The starting design is an 83-residue minibinder built from helices and strands, and the models find no dependable way to seat it on its target, a universal stress protein. None of these binders has been made or assayed, so every structure and binding effect here is a prediction.

Target sequence: MPIPHSTVLVALDHSENALEAARQAAALAQAMGTGLVLLHVFEGHPEELLELEQMPERFEGVVHLSDEEIAKAAERGSRKLFARIRQALPDFAGPVEEVWLTGQPADALLAYCRAHPDSLLVVGRRGQSRLRSLLLGSVSEALVRQADCPVLVISPS

Starting binder: MSKRQKETLEKALEALPEVLPPPAIVIINFDKNGKKKQVIVEAPSGEEAAEILKTYLGIEVDEDDDDLDERLYLLARRRRRRR

Backbone model:
Amino acid sequence: MPIPHSTVLVALDHSENALEAARQAAALAQAMGTGLVLLHVFEGHPEELLELEQMPERFEGVVHLSDEEIAKAAERGSRKLFARIRQALPDFAGPVEEVWLTGQPADALLAYCRAHPDSLLVVGRRGQSRLRSLLLGSVSEALVRQADCPVLVISPS
Amino acid sequence: MSKRQKETLEKALEALPEVLPPPAIVIINFDKNGKKKQVIVEAPSGEEAAEILKTYLGIEVDEDDDDLDERLYLLARRRRRRR
């Protein structure tokens, strides 16, 4: 019979400053005495894929990447994000796990939370929420409304 | 909300005073009586936010205790809300 583990999860993306969310999640995990999971969903935007060094400058045609090449690009891009985040968390002493997912962010994160219902998902919020509207991005709003694990939105001043 | 999810939130709420500078805005989703609920707490400190959230989640707060009504009144006084 497995013993459930409480872990703090934080969802990170490129379009917003993920550093604040990660710092708050790390501080929370430290105070709770738990581990921290950094989550990122790689959407596979064509522009993001084209920035990889798999397309030499002299190519002028359309290049199709195999599923393996796309997965490697997703892993490489996600590892760069995680490395930048990890450097911003030097005071966190607990275990850190890095998990990258693919697909649409809300769907992938909801599925992850469903598989880890005893975890706490932290999403960051910066200073613009109003009580009625929340003013969250579409991914954060979907998580707050639909996740099967507890979701905590933190808006440090 | 399952017992394990309550335990997870309880640990988080006990940690909020250490990790949130004032003012604190906290949003939590949870299940109560079979319905999904959201609680939005705006409080002058993480300690007050945690106590309000423990009350709504039923975590180690005696609802018959006078402290419950006093804490809700303090929040309403700051927001000019009155029950």
């Amino acid at each position: 019979m497995p013993i459930p583990h409480s872990t703090v999860l934080v969802a990170l993306d490129h379009s917003e400053n993920a550093l604040e969310a990660a710092r708050q999640a790390a501080a929370l995990a430290q105070a709770m005495g738990t581990g921290l999971v950094l989550l990122h969903v790689f959407e596979g935007h064509p522009e993001e894929l084209l920035e990889l060094e798999q397309m030499p400058e002299r190519f002028e045609g359309v290049v199709h990447l195999s599923d393996e090449e796309i997965a490697k690009a997703a892993e490489r891009g996600s590892r760069k994000l995680f490395a930048r985040i990890r450097q911003a968390l030097p005071d966190f002493a607990g275990p850190v796990e890095e998990v990258w997912l693919t697909g649409q962010p809300a769907d992938a994160l909801l599925a992850y939370c469903r598989a880890h219902p005893d975890s706490l998902l932290v999403v960051g919020r910066r200073g613009q929420s109003r009580l009625r509207s929340l003013l969250l991005g579409s991914v954060s709003e979907a998580l707050v409304r639909q996740a099967d694990c507890p979701v905590l939105v933190i808006s440090p001043s | 909300m399952s017992k394990r999810q309550k335990e997870t939130l309880e640990k988080a709420l006990e940690a909020l005073p250490e990790v949130l500078p004032p003012p604190a805005i906290v949003i939590i989703n949870f299940d109560k009586n079979g319905k999904k609920k959201q609680v939005i707490v705006e409080a002058p400190s993480g300690e007050e936010a945690a106590e309000i959230l423990k009350t709504y989640l039923g975590i180690e707060v005696d609802e018959d205790d006078d402290d419950l009504d006093e804490r809700l009144y303090l929040l309403a006084r700051r927001r000019r809300r009155r029950r």

Each mutant is made from the best binder so far, called the template, and compared with it.

## Mutant 1

Q: Binder T8 and L9 lie in the first helix, with no defined target partners. Would T8N+L9A make the binder better?

A: Probably not; it looks worse. The binder still has no reliable placement, so contacts cannot explain the decline. The starting design remains the template.

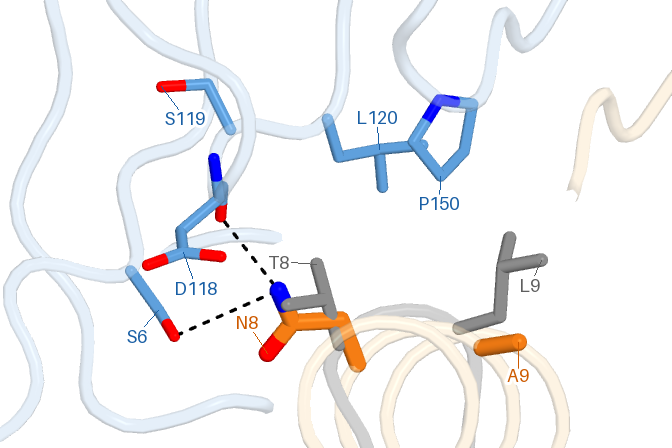
T8N+L9A, with old side chains gray and new ones orange, near target S6, D118, L120 and P150 in blue. These views use one predicted model apiece and draw its polar contacts as dashes; the text follows the consensus of the predictions, so the two can differ.

## Mutant 2

Q: Binder L9 and V19 are in the first helix and I25 in the first strand, all without assignable contacts. Does L9G+V19I+I25R represent an improvement?

A: No, a predicted regression, again without a settled pose. Glycine may loosen the helix, or arginine may suit a hydrophobic position poorly.

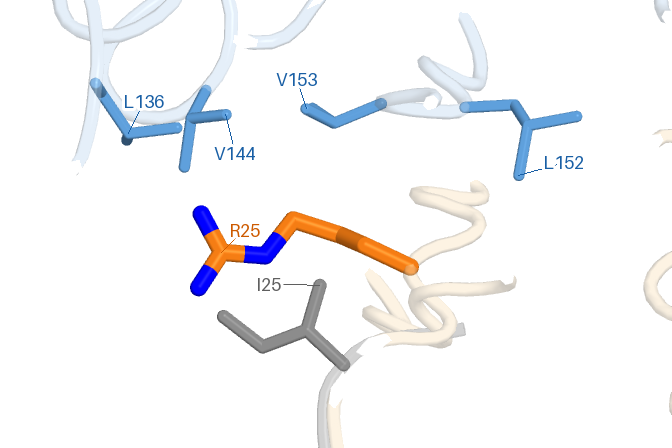
I25R near target L136, V144, L152 and V153, with the old binder laid onto the new pose.

## Mutant 3

Q: Helical binder V19 has no established partner. Might you tell me whether V19M makes this a weaker binder?

A: Not weaker, just about equivalent in the prediction. The binder remains unplaced, so we learn little about what this position prefers, and the edit is not kept.

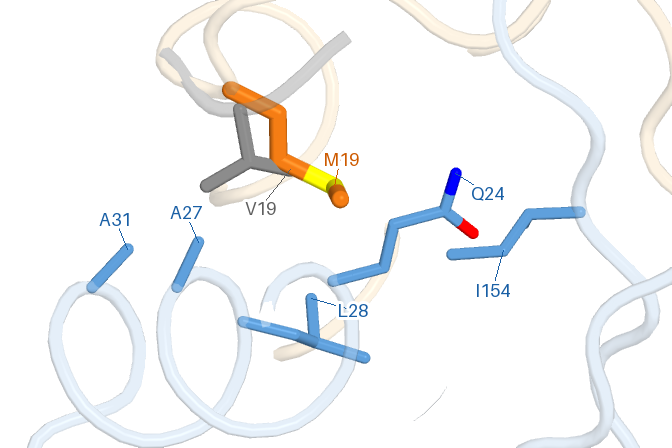
V19M near target Q24, A27, L28, A31 and I154.

## Mutant 4

Q: Binder P23 sits in the loop just before the first strand, with no defined contacts. Gain, loss or no change from P23A?

A: A large predicted gain. A convincing pose appears, with A23 hydrogen-bonded backbone to backbone with target S157. Proline lacks an amide hydrogen and restricts the chain, so alanine plausibly frees this stretch to pair with the target. P23A enters the template.

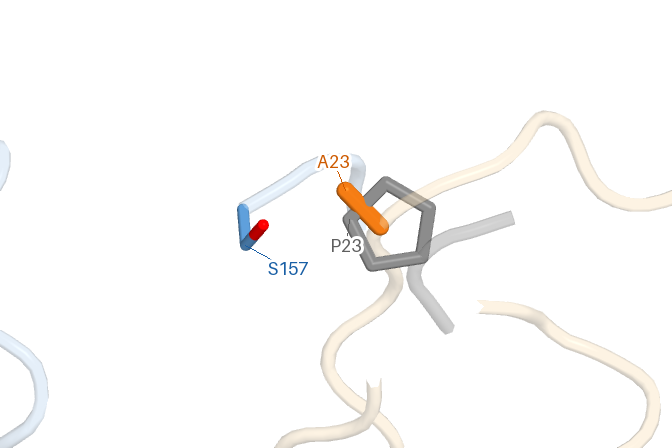
P23A beside target S157.

## Mutant 5

Q: Binder V26, in the first strand, grazes target L152 and V153, while L75 in the binder's third helix makes no lasting contact. Does V26I+L75A leave binding unchanged?

A: No, predicted binding falls sharply, and the pose becomes uncertain. Isoleucine may crowd the strand, or alanine may weaken the binder's own fold.

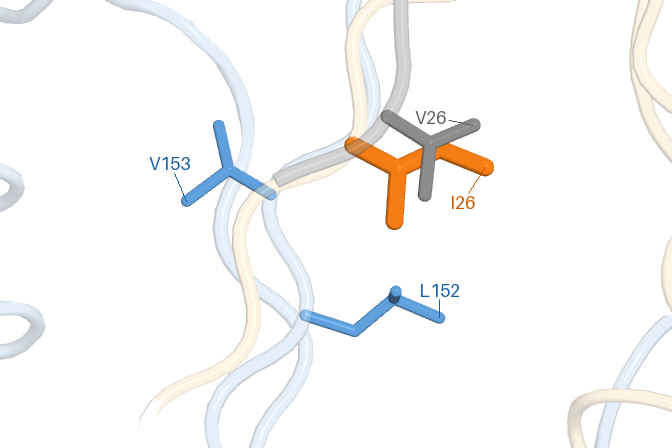
V26I beside target L152 and V153.

## Mutant 6

Q: Helical binder V19 rests against target A27 and L28, and binder A23 bonds from its loop to target S157. Briefly: V19Y+A23V and binding?

A: It is predicted to suffer badly, and no clear pose survives. Tyrosine may be too bulky for valine's patch, or branching at position 23 may disturb the backbone pairing.

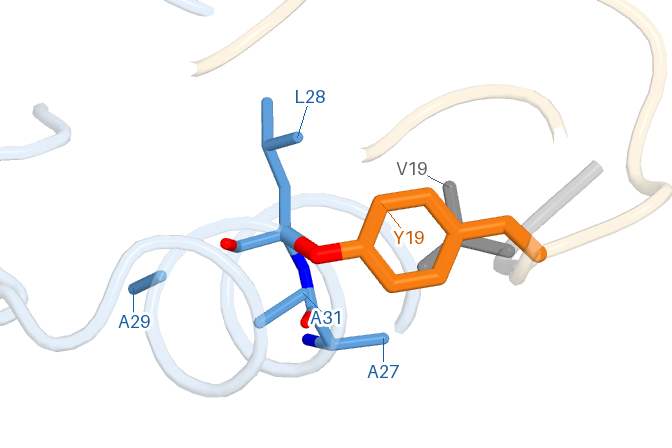
V19Y near target A27, L28, A29 and A31.

## Mutant 7

Q: In the binder's first helix, R4 forms a salt bridge with target D118, and A12 nestles against target L28 and M32. Would R4E+A12E make the binder better?

A: Probably not; it looks far worse and loses its defined placement. Both edits are suspect, since one would face a negative charge toward aspartate and the other would put one on a hydrophobic patch.

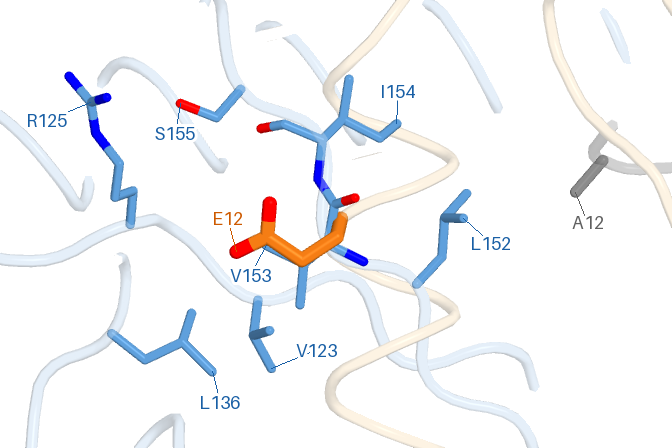
A12E, with the mutant laid onto the template's pose, shown with target residues including R125, L136, L152 and I154.

## Mutant 8

Q: Binder T8, in the first helix, lightly brushes target S6, M32, D118 and L120. Does T8L represent an improvement?

A: No, a large predicted regression, with no trustworthy pose. Leucine generally suits helices, so the likelier problem is its shape, which forks farther from the backbone than threonine and may not fit here.

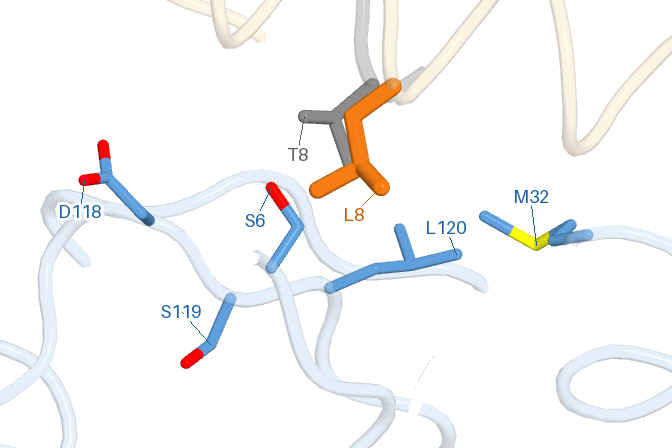
T8L among target S6, M32, D118, S119 and L120.

## Mutant 9

Q: Binder E42, in the second strand, leans on target S157. I wonder whether E42M makes this a weaker binder?

A: Yes, weaker in the model. The pose shifts, and M42 makes a backbone hydrogen bond with target V153. Binder L16 gains packing against target L28 and L152, and binder L20 trades target I154 for Q24. Binder A12 and P21 lose target L28 and P156, respectively. The new arrangement apparently gives up more than it gains.

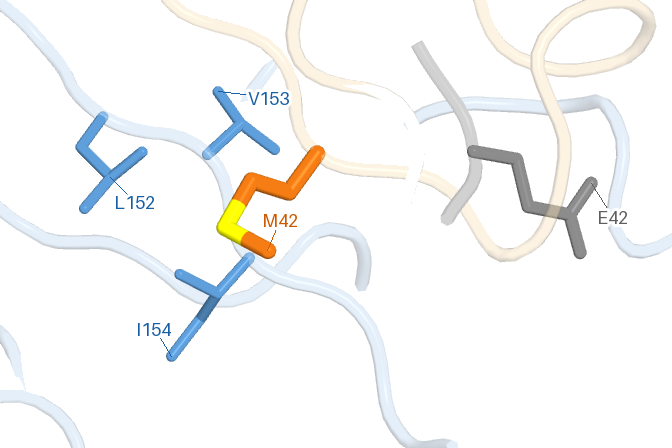
E42M near target L152, V153 and I154, with the old binder laid onto the new pose.

## Mutant 10

Q: Helical binder T8 skims target S6, M32, D118 and L120. Binder P22, in a loop, has no regular partner, and E70 in the third helix forms a salt bridge with target R145. Gain, loss or no change from T8I+P22G+E70R?

A: A large computed gain. Binder I8 packs against target I3 and D118, while G22 and R70 hold no steady contacts. Binder N29 gains a backbone bond with target V151, although the salt bridge and some packing against target P117, P156 and S157 disappear.

Isoleucine adds hydrophobic surface while keeping threonine's branch near the backbone, which could explain the contrast with leucine. Glycine may also relax the loop. No single edit can be credited, and all three join the template.

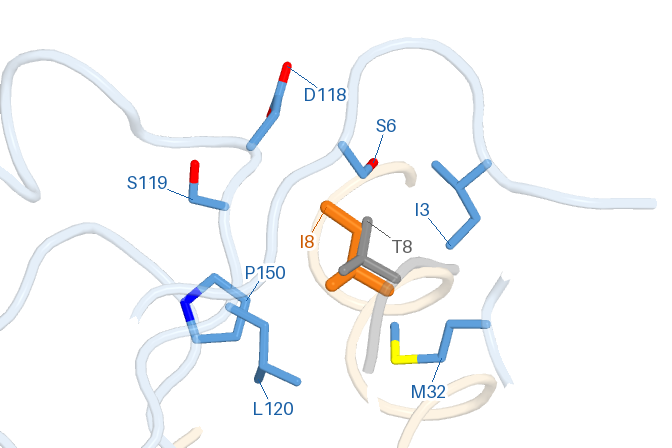
T8I among target residues including I3, M32, D118 and L120.

## Mutant 11

Q: Binder R4 forms a salt bridge with target D118 and bonds to the backbone of target P4. In the same helix, A15 grazes target L28, A31 and M32, while binder I28, in the first strand, brushes target V151 and L152. Does R4L+A15I+I28A leave binding unchanged?

A: No, modelled binding drops steeply, and the pose is lost. Leucine cannot replace arginine's polar contacts, and the other edits may upset packing by adding bulk to the helix and removing it from the strand.

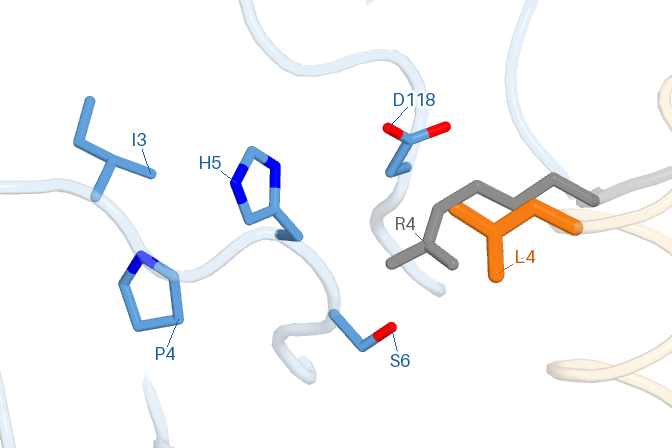
R4L near target I3, P4, H5, S6 and D118.

## Mutant 12

Q: In the binder's first strand, A24 skims target S155 to S157, and I27 packs against target L136 and V153, pairing with the latter's backbone. Binder loop residue K36 bonds to the backbone of target A147 and forms a salt bridge with target D148. Briefly: A24Y+I27V+K36Q and binding?

A: Severe impairment is predicted. Y24 only grazes target S155. V27 keeps its backbone bond but exchanges target L136 for V144, and Q36 keeps its hydrogen bond without the salt bridge. Binder N29 also loses its backbone pairing with target V151. The missing charge and altered packing may both contribute.

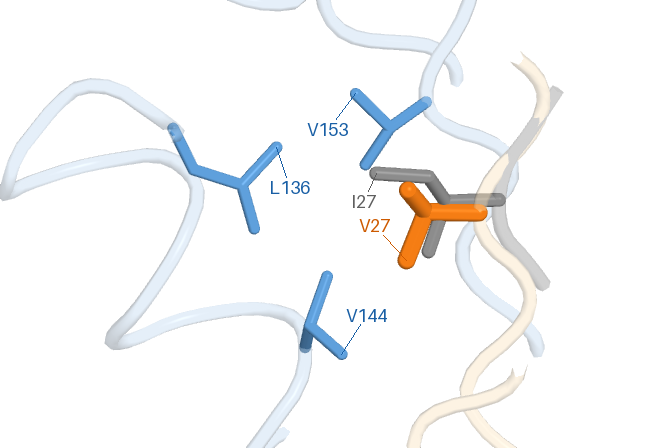
I27V near target L136, V144 and V153.

## Mutant 13

Q: Along the binder's first helix, R4 holds target P4 and D118, Q5 bonds to the backbones of target P117 and D148 and rests on P150, and E18 just reaches target A31. Would R4K+Q5A+E18K make the binder better?

A: Probably not; it looks worse. K4 and A5 still pack against target D118 and P150, respectively, but their hydrogen bonds and salt bridge are gone, and K18 has no lasting partner. These losses seem to outweigh new contacts from binder I8 and N29 to target S119 and V144.

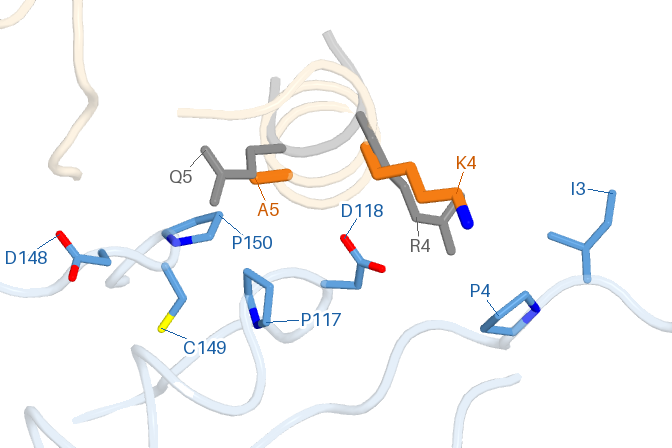
R4K+Q5A near target residues including P4, P117, D118, D148 and P150.

## Mutant 14

Q: Binder R4 and Q5 make those same polar contacts, and E7 in their helix brushes target I3. Does R4T+Q5E+E7K represent an improvement?

A: No, a regression is expected. T4 and E5 keep only their packing, K7 makes no steady contact, and binder N29 moves a hydrogen bond from target C149 to V144. Threonine probably lacks arginine's reach as well as its charge, and glutamate cannot donate hydrogen bonds as glutamine does.

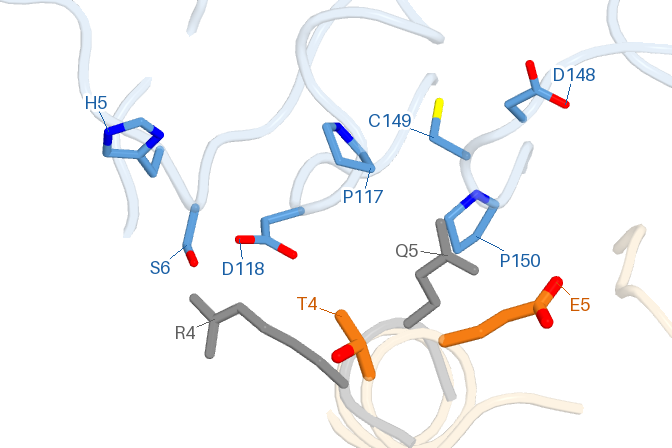
R4T+Q5E near target residues including P117, D118, D148 and P150.

## Mutant 15

Q: Binder loop residue P21 has no persistent contact, and strand residue V26 grazes target L152 and V153. Might you tell me whether P21V+V26I makes a weaker binder?

A: Yes, much weaker by prediction. Both positions touch what they did before, and binder N29 swaps a hydrogen bond from target C149 to V144. The contacts do not explain so large a loss. V26I now appears in two poor mutants, but neither tests it alone.

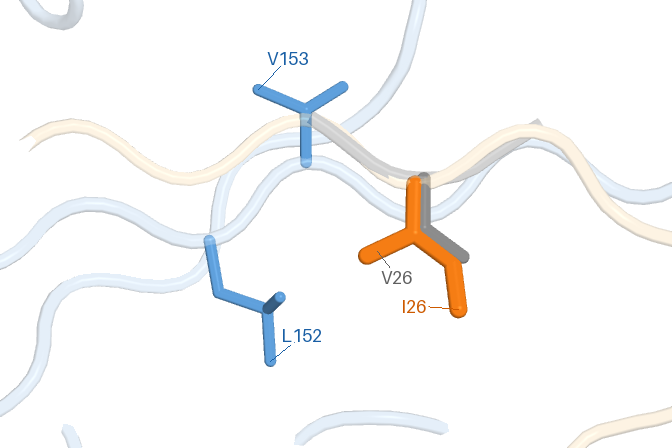
V26I beside target L152 and V153.

## Mutant 16

Q: Binder N29, in the loop after the first strand, bonds to the backbones of target C149 and V151 and packs against target P150 and V151. Gain, loss or no change from N29L?

A: A large predicted loss. L29 finds no stable partner, and the binder shifts. Its L20 meets target Q24, but its A23, I25 and I27 lose their backbone bonds to target S157, S155 and V153. This single edit suggests that asparagine's polar side chain helps hold the whole strand in register.

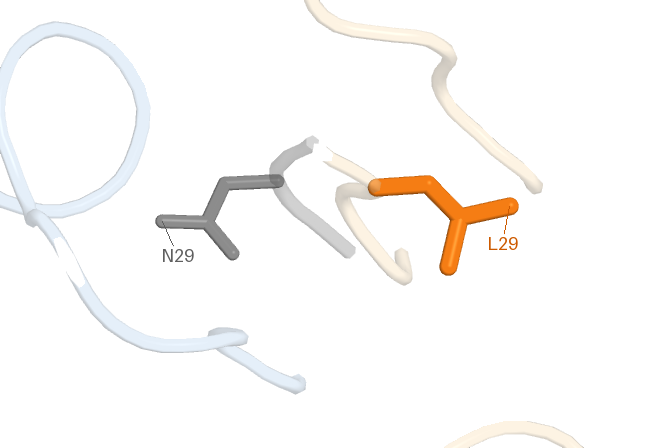
N29L, with the old binder laid onto the new pose and no target residue close enough to draw.

## Mutant 17

Q: Helical binder R4 holds target P4 and D118. On the binder's first strand, A24 skims target S155 to S157, and I27 lies against target L136 and V153. Does R4N+A24L+I27F leave binding unchanged?

A: No, computed binding goes far down. N4 hydrogen-bonds to target D118 but loses the salt bridge and the bond to target P4. L24 makes only light contact, and F27 keeps isoleucine's partners. Binder N29 gains target V144 but loses C149 and P150. Weaker polar anchoring may contribute, though these changes only partly explain the drop.

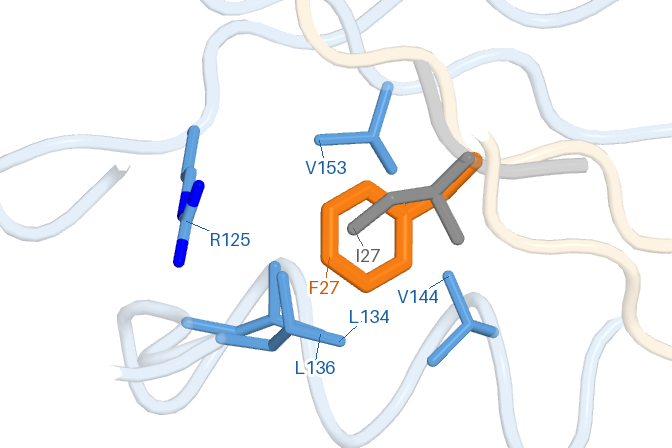
I27F among target R125, L134, L136, V144 and V153.

## Mutant 18

Q: Binder L16, in the first helix, lightly touches target L152 and I154, and binder loop residue Q38 rests on target V144. Briefly: L16F+Q38L and binding?

A: The pair is predicted to impair it greatly. F16 packs against target L152 and L38 against target P150, but the pose shifts, breaking the backbone bonds to target V153, S155 and S157. The larger ring may wedge the binder out of register, and new packing elsewhere apparently cannot compensate.

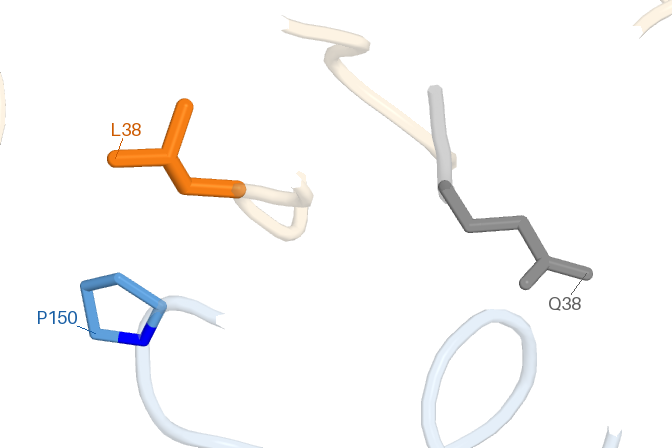
Q38L near target P150, with the old binder laid onto the new pose.

## Mutant 19

Q: Helical binder E18 grazes target A31. Binder I25, in the first strand, packs against target L134 and pairs with the backbone of target S155. Would E18Y+I25V make the binder better?

A: Probably, yes. Y18 now packs against target A31, and V25 retains both contacts. Binder I27 gains target L134 and binder K36 bonds to the backbone of target Q146, although binder N29 loses its backbone-to-backbone bond with target V151. Tyrosine may cover the alanine better than glutamate, and the smaller valine may let the strand settle. Both edits are kept, their separate effects unknown.

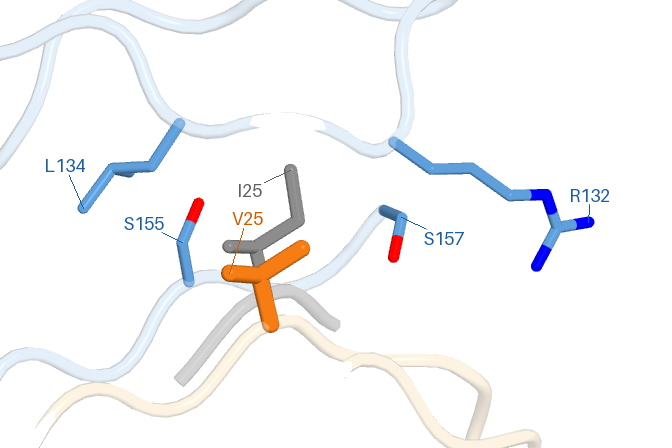
I25V near target R132, L134, S155 and S157.

## What this target wants

The best design is mutant 19, which carries T8I+E18Y+P22G+P23A+I25V+E70R and is predicted to bind far better than the start.

Final binder: MSKRQKEILEKALEALPYVLPGAAVVIINFDKNGKKKQVIVEAPSGEEAAEILKTYLGIEVDEDDDDLDRRLYLLARRRRRRR

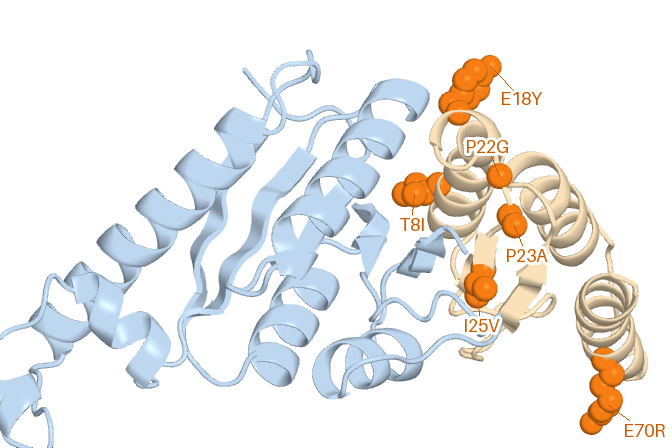
The final complex, with the target pale blue, the binder pale orange and side chains that differ from the start as orange spheres.

The predictions favor a binder that pairs its backbone along the target's last strand, with binder positions 23, 25 and 27 meeting target S157, S155 and V153. Alanine in place of proline at 23 is the clearest single gain. Valine or isoleucine at 25 and isoleucine at 27 suit the hydrophobic surface around target L134 and V153. At the strand's far end, binder N29 supplies hydrogen bonds that leucine cannot, and binder K36 offers a positive charge to target D148.

On the binder's first helix, the predictions favor arginine at 4 beside target D118, glutamine at 5 to bond with the target's backbone, and a side chain branched near the backbone, such as isoleucine, at 8. Small A12, aromatic Y18 and compact V19 cover the hydrophobic patch of target A27, L28, A31 and M32.

Single edits argue against proline at binder position 23, leucine at 8 or 29, and methionine at 42. Combined edits caution, less conclusively, against removing the polar anchors, placing a charge at 12, or adding bulk at 15, 16, 24, 26 or 27. Above all, the predictions disfavor extra packing that comes at the cost of the backbone pairing.